# Editing a nanobody against a DjlA domain protein

The target is the co-chaperone DjlA N-terminal domain-containing protein from a Marinimicrobia bacterium.

Target sequence: MNNKTDSNQTQLAAACILLSVADADEILEDQELITIGEILQEFFSIDESSVKSLMQHAQEEWKNSTGLFQFGTQLNQYFSHDDKLDFISCVFEVAYADGKLHYLEHHAVKKIANILHLEKNELISAKAEIENYLD

Starting nanobody: EVQLVESGGGLVQPGGSLRLSCAASGFTFSKSSMSWVRQAPGKGLEWIGRITRFDRKYYNPSLKSLVTISRDNSKNTLYLQMNSLRAEDTATYYCATHKGMLSSSPMEYWGQGTTVTVSS

All structures and outcomes here are computed predictions, not laboratory measurements.

## CDR1 and CDR3

The first mutant changes the binder's lysine 31 to arginine and serine 103 to proline (numbering is sequential). Lys31 only grazes target Glu38, Glu42 and Tyr133, while Ser103 hydrogen-bonds to target Ser80 and Asp83. Predicted binding is sharply reduced, so the starting design remains the incumbent, the best so far. Arg31 gains a salt bridge to target Glu42, but Pro103 hardly reaches Asp83. Proline is the likelier culprit, lacking both serine's hydroxyl and its backbone NH.

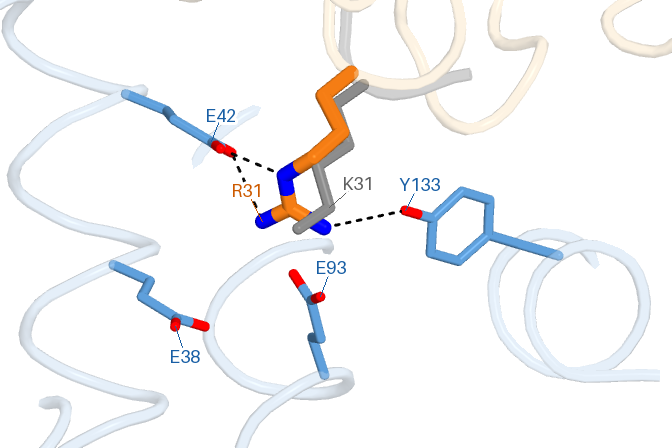
Lysine 31 (gray, old) to arginine (orange, new), with target Glu38, Glu42, Glu93 and Tyr133 in blue. Each close-up shows one of several predicted models, with close polar atoms joined by dashes; some don't hold up in repeat predictions, and the text doesn't count them.

Next comes serine 33 to threonine, at a position with no steady target contact. This mutant is predicted to bind better and becomes the incumbent. Thr33 makes no lasting contact either, and binder Arg50 merely swaps its salt bridge from target Asp86 to Asp82. The contacts don't explain the gain.

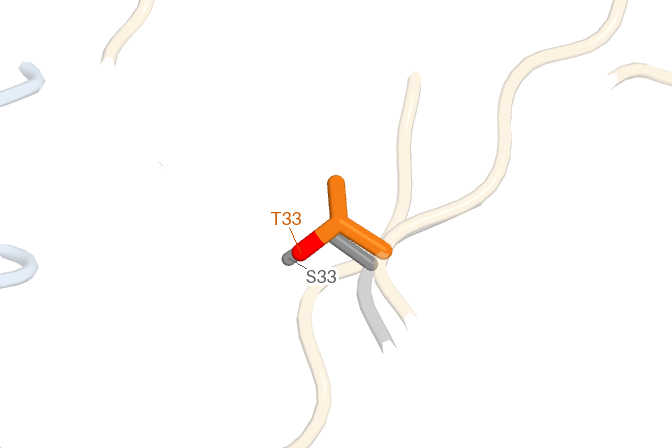
Serine 33 to threonine, with no target residue near enough to draw.

Methionine 101 to alanine is paired with serine 103 to proline. Met101 lies against target Phe43 and Asp86 and bonds backbone to backbone with Phe43; Ser103 holds target Ser80 and Asp83. The pair is predicted to destabilize the complex greatly. Ala101 keeps the Phe43 contacts but loses Asp86, and Pro103 rests on Asp83 without hydrogen bonds. Both losses may contribute.

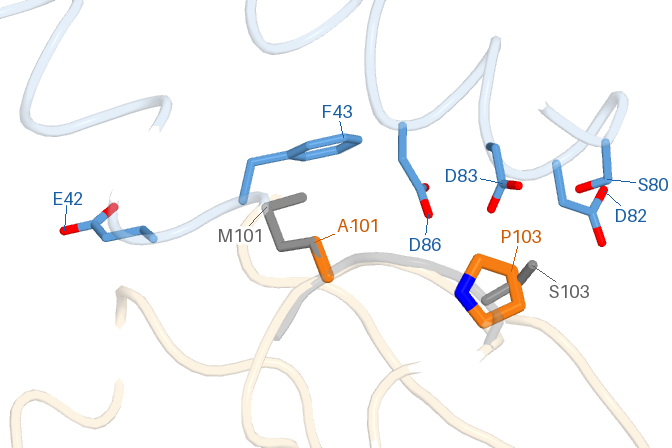
Methionine 101 to alanine and serine 103 to proline, near target Phe43, Ser80, Asp83 and Asp86.

## CDR2 and CDR3 against the target helices

The next mutant takes arginine 53 to isoleucine and phenylalanine 54 to asparagine. Arg53 forms salt bridges with target Glu42 and Glu93 and a hydrogen bond with Tyr133, while Phe54 nestles against target Ser89, Cys90, Ile130 and Tyr133. Predicted binding is far worse. The binder can no longer be placed reliably, so no new contacts can be read. Removing a complementary charge and a large hydrophobic ring together probably costs an anchor.

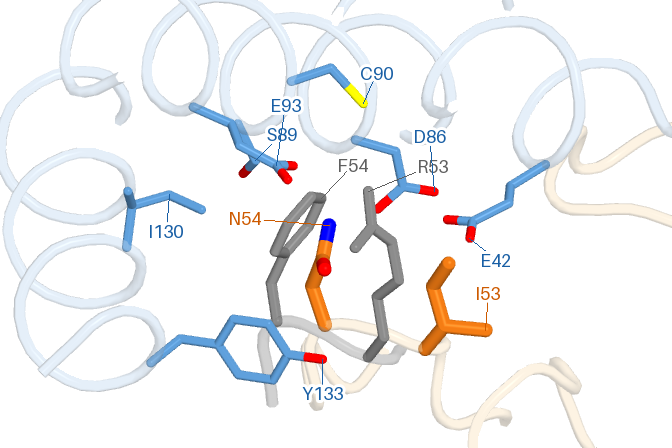
Arginine 53 to isoleucine and phenylalanine 54 to asparagine, with target Glu42, Glu93, Ile130 and Tyr133.

In CDR3, methionine 101 to proline comes with leucine 102 to alanine. Met101 has its backbone bond to target Phe43, and Leu102 sits among target Phe43, Phe44, Phe79 and Asp83. The result is a large reduction in predicted binding. Pro101 touches Phe43, Phe44 and Asp83 but loses the backbone bond, and Ala102 only brushes Asp83. New polar contacts elsewhere apparently cannot replace that bond and leucine's fit in the aromatic cluster.

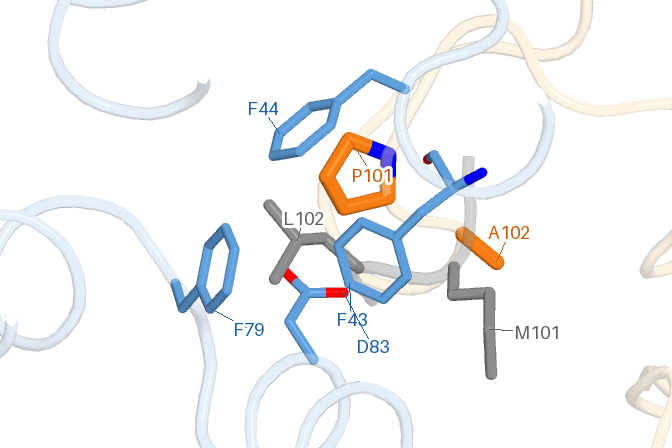
Methionine 101 to proline and leucine 102 to alanine by target Phe43, Phe44, Phe79 and Asp83, with the old binder overlaid on the new pose.

Another mutant combines arginine 53 to glycine with arginine 56 to glutamate. Arg53 pairs with target Glu42 and Glu93; Arg56 lies along target Leu85 and forms a salt bridge with Glu129. It is predicted to bind much worse. No dependable pose emerges, plausibly because two positive charges vanish and a negative one appears opposite an acidic surface.

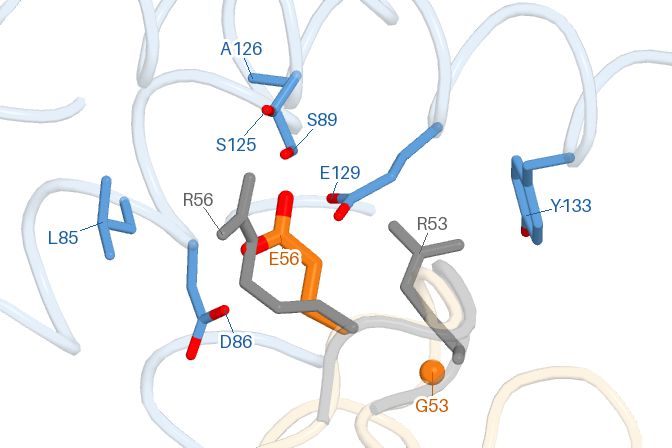
Arginine 53 to glycine and arginine 56 to glutamate, overlaid on the earlier pose, with target Leu85, Glu129 and Tyr133.

Threonine 52 to arginine is tried with tyrosine 58 to aspartate. Thr52 skims target Asp86, while Tyr58 rests on target Asp82 and Asp86, hydrogen-bonding to the former's backbone and to the latter. Predicted binding is reduced. Arg52 forms salt bridges to both aspartates, but Asp58 puts a like charge beside Asp82, and binder Arg50 loses its bridge there. Repulsion and the missing ring may outweigh the new pairings.

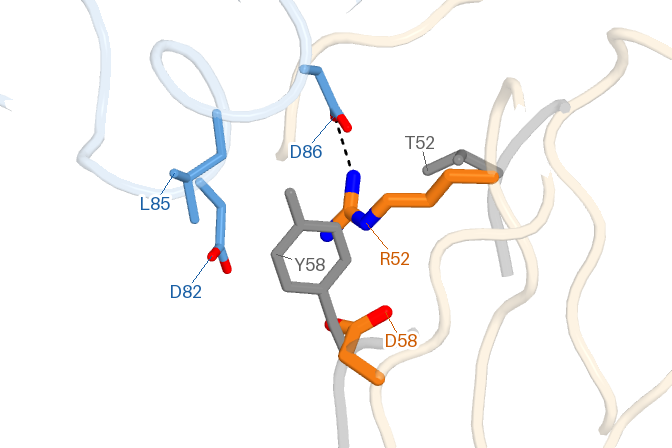
Threonine 52 to arginine and tyrosine 58 to aspartate, beside target Asp82, Leu85 and Asp86.

Arginine 56 to leucine and methionine 101 to histidine follow. Arg56 contacts target Leu85 and Glu129, and Met101 contacts target Phe43 and Asp86. These edits are predicted to destabilize the complex severely. Leu56 touches Glu129 but gives up the salt bridge and Leu85. His101 keeps the Phe43 contacts and trades Asp86 for target Glu42. Lost charge pairing is a reasonable suspect, though the rigid histidine may also fit poorly.

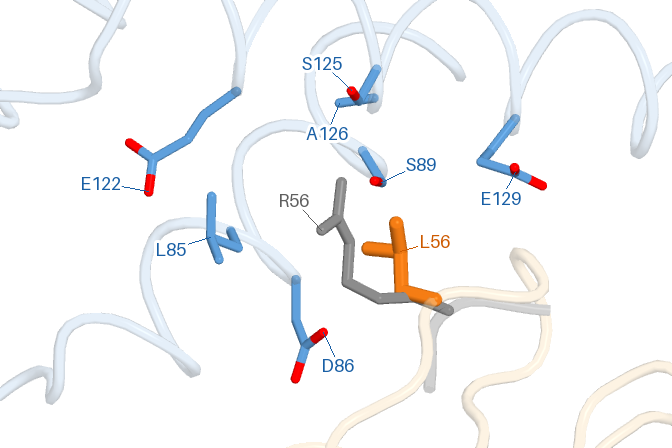
Arginine 56 to leucine, with target Leu85, Ser125 and Glu129.

## Around target Asp82 and Asp86

The next edits are threonine 52 to asparagine and aspartate 55 to glycine. Thr52 scarcely meets target Asp86, and Asp55 has no consistent partner. Predicted binding is improved, and both edits join Thr33 in the incumbent. Asn52 hydrogen-bonds to Asp86, and binder Met101 picks up target Cys90. The new bond may help, as may removing a negative charge or easing the loop's turn with glycine; these effects can't be separated.

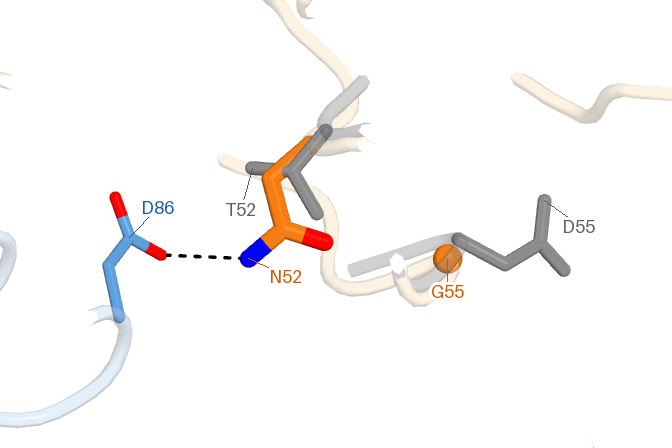
Threonine 52 to asparagine and aspartate 55 to glycine, with target Asp86.

Serine 30 to methionine accompanies tyrosine 58 to isoleucine. Ser30 lightly touches target Tyr133, and Tyr58 still bonds to target Asp82 and Asp86. Predicted binding is essentially unchanged, so the incumbent stays. Met30 leans on Tyr133, while Ile58 keeps only packing against Asp82. Binder Arg56 moves its salt bridge from target Glu129 to Asp82, which binder Arg50 releases. The added contacts may offset the lost hydrogen bonds.

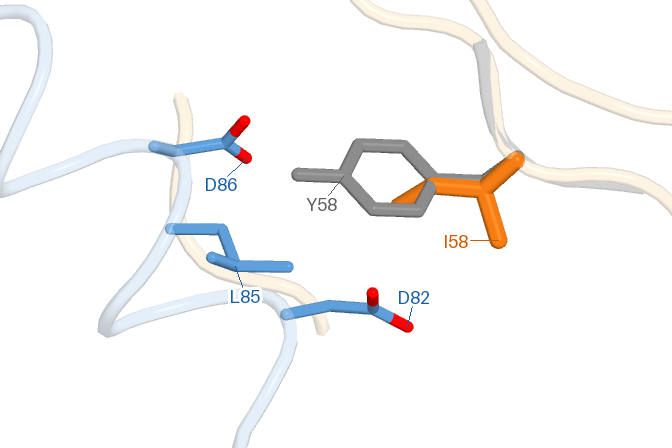
Tyrosine 58 to isoleucine, near target Asp82, Leu85 and Asp86.

Tyrosine 58 to phenylalanine, on its own, removes the hydroxyl that bonds to target Asp82 and Asp86. The mutant is predicted to bind worse. Phe58 still sits against both and against target Leu85, but makes no hydrogen bonds. This suggests that the hydroxyl matters, and that the isoleucine mutant had compensation this one lacks.

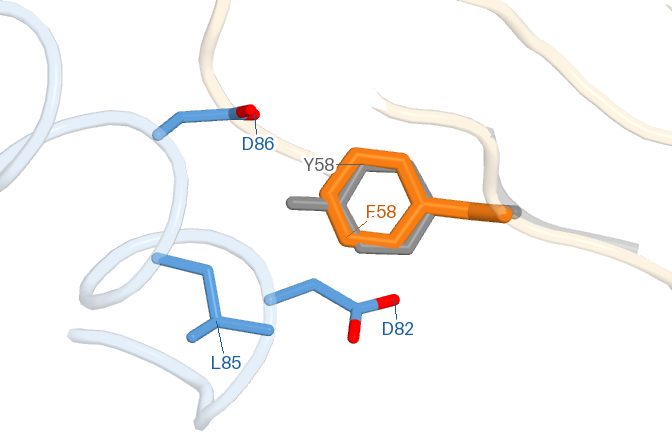
Tyrosine 58 to phenylalanine, near target Asp82, Leu85 and Asp86.

## The target's glutamates and Tyr133

Lysine 31 to arginine returns, now with lysine 57 to alanine. Lys31 rests against target Glu42, and Lys57 makes no stable target contact. The pair is predicted to stabilize the complex, and both edits are carried forward. Arg31 forms salt bridges with target Glu42 and Glu93 and hydrogen-bonds to Tyr133, while Ala57 stays out of contact. The backbones of binder Ser30 and Leu102 gain bonds to target Tyr133 and Phe43, respectively. Arginine's broad charged tip probably reaches partners that lysine cannot, although Ala57 could contribute indirectly.

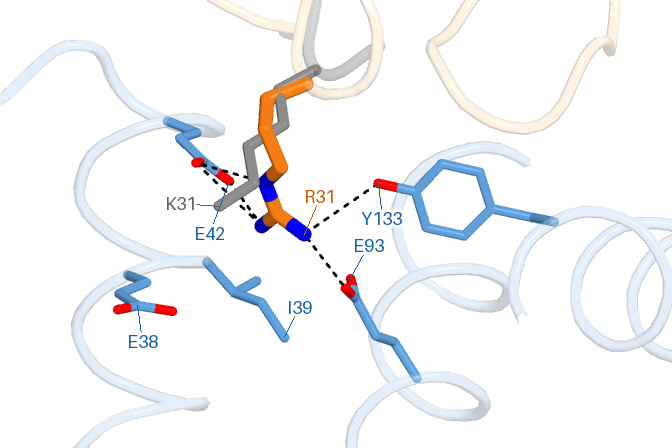
Lysine 31 to arginine, among target Glu38, Ile39, Glu42, Glu93 and Tyr133.

Arginine 56 to isoleucine is combined with methionine 101 to valine. Arg56 spans target Leu85 and Glu129, and Met101 now packs against target Phe43, Asp86 and Cys90. Predicted binding is greatly reduced. Ile56 retains only packing against Glu129; Val101 keeps backbone bonds to target Glu42 and Phe43 but falls short of Cys90. These shorter, branched residues seem to lack the necessary reach and, at position 56, the charge.

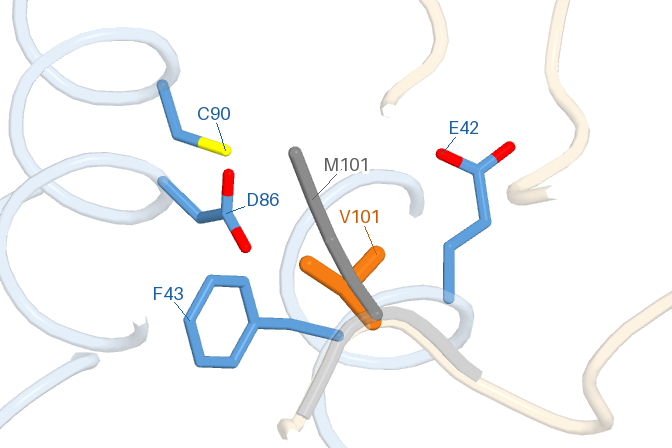
Methionine 101 to valine, with target Glu42, Phe43, Asp86 and Cys90.

Arginine 53 to glutamate and arginine 56 to glycine edit the residues that pair with target Glu42, Glu93 and Glu129. This mutant is predicted to bind far worse. The binder shifts, leaving Glu53 near the like-charged target Asp83 and the Gly56 backbone bonded to target Ser45. Lost salt bridges and repulsion are again the likely causes.

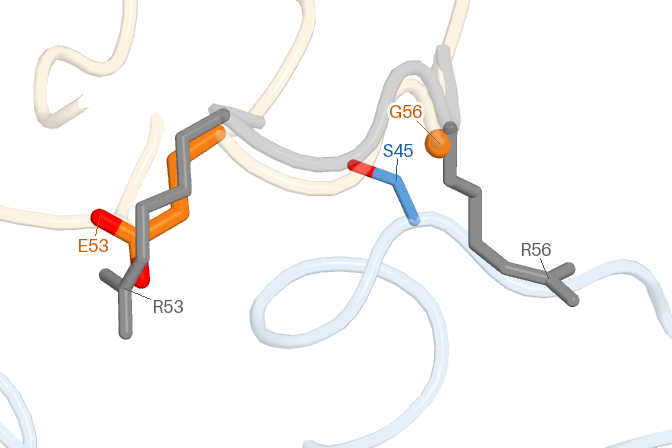
Arginine 53 to glutamate and arginine 56 to glycine, with target Ser45 and the old binder overlaid on the new pose.

Serine 30 to isoleucine alters a residue whose backbone hydrogen-bonds to target Tyr133. Predicted binding stays about the same, and the incumbent is kept. Ile30 makes the same bond, which presumably depends little on the side chain.

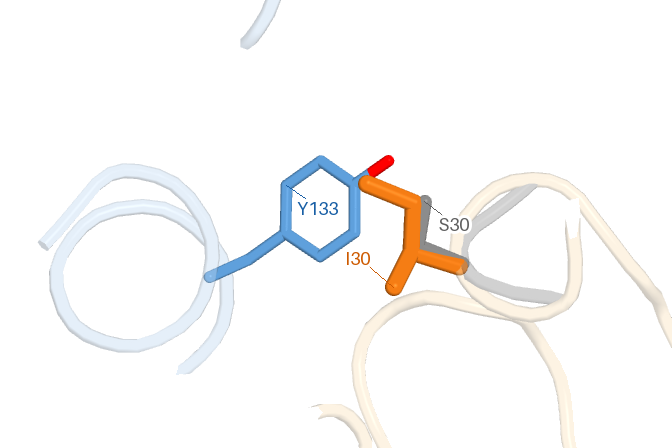
Serine 30 to isoleucine, beside target Tyr133.

## The whole interface

The best design carries Arg31, Thr33, Asn52, Gly55 and Ala57. It is predicted to bind far better than the start, with a confidently modelled interface.

Final nanobody: EVQLVESGGGLVQPGGSLRLSCAASGFTFSRSTMSWVRQAPGKGLEWIGRINRFGRAYYNPSLKSLVTISRDNSKNTLYLQMNSLRAEDTATYYCATHKGMLSSSPMEYWGQGTTVTVSS

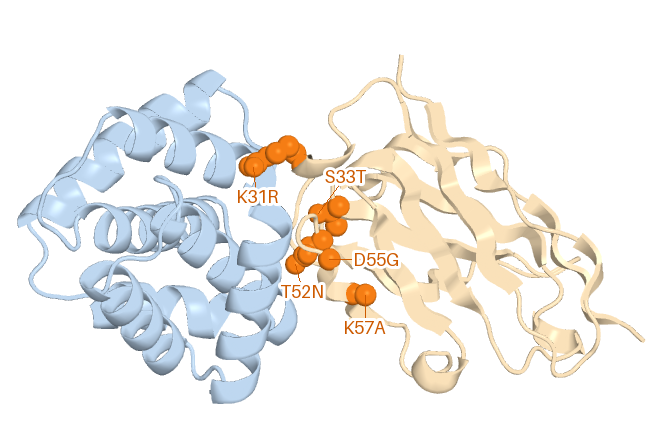
The final complex, with the target pale blue, the binder pale orange and side chains that differ from the start as orange spheres.

The predictions favor long, positive side chains facing the target's acids: binder Arg31 and Arg53 at Glu42 and Glu93, Arg56 at Glu129, and Arg50 at Asp86. They also favor hydrogen-bond donors, with binder Asn52 and Tyr58 at target Asp86, and binder Ser103 at target Ser80 and Asp83.

Bulky hydrophobic residues supply the packing: binder Phe54 against target Ile130 and Tyr133, Met101 reaching target Phe43 and Cys90, and Leu102 in the target's phenylalanine cluster. Binder position 30 appears tolerant, and threonine is preferred at 33 for unclear reasons.

Most of these preferences are inferred from paired edits. With that caveat, the predictions disfavor acidic residues at binder positions 53, 56 and 58, losing the charge at 53 or 56, proline at 101 or 103, and smaller side chains at 54, 101 or 102.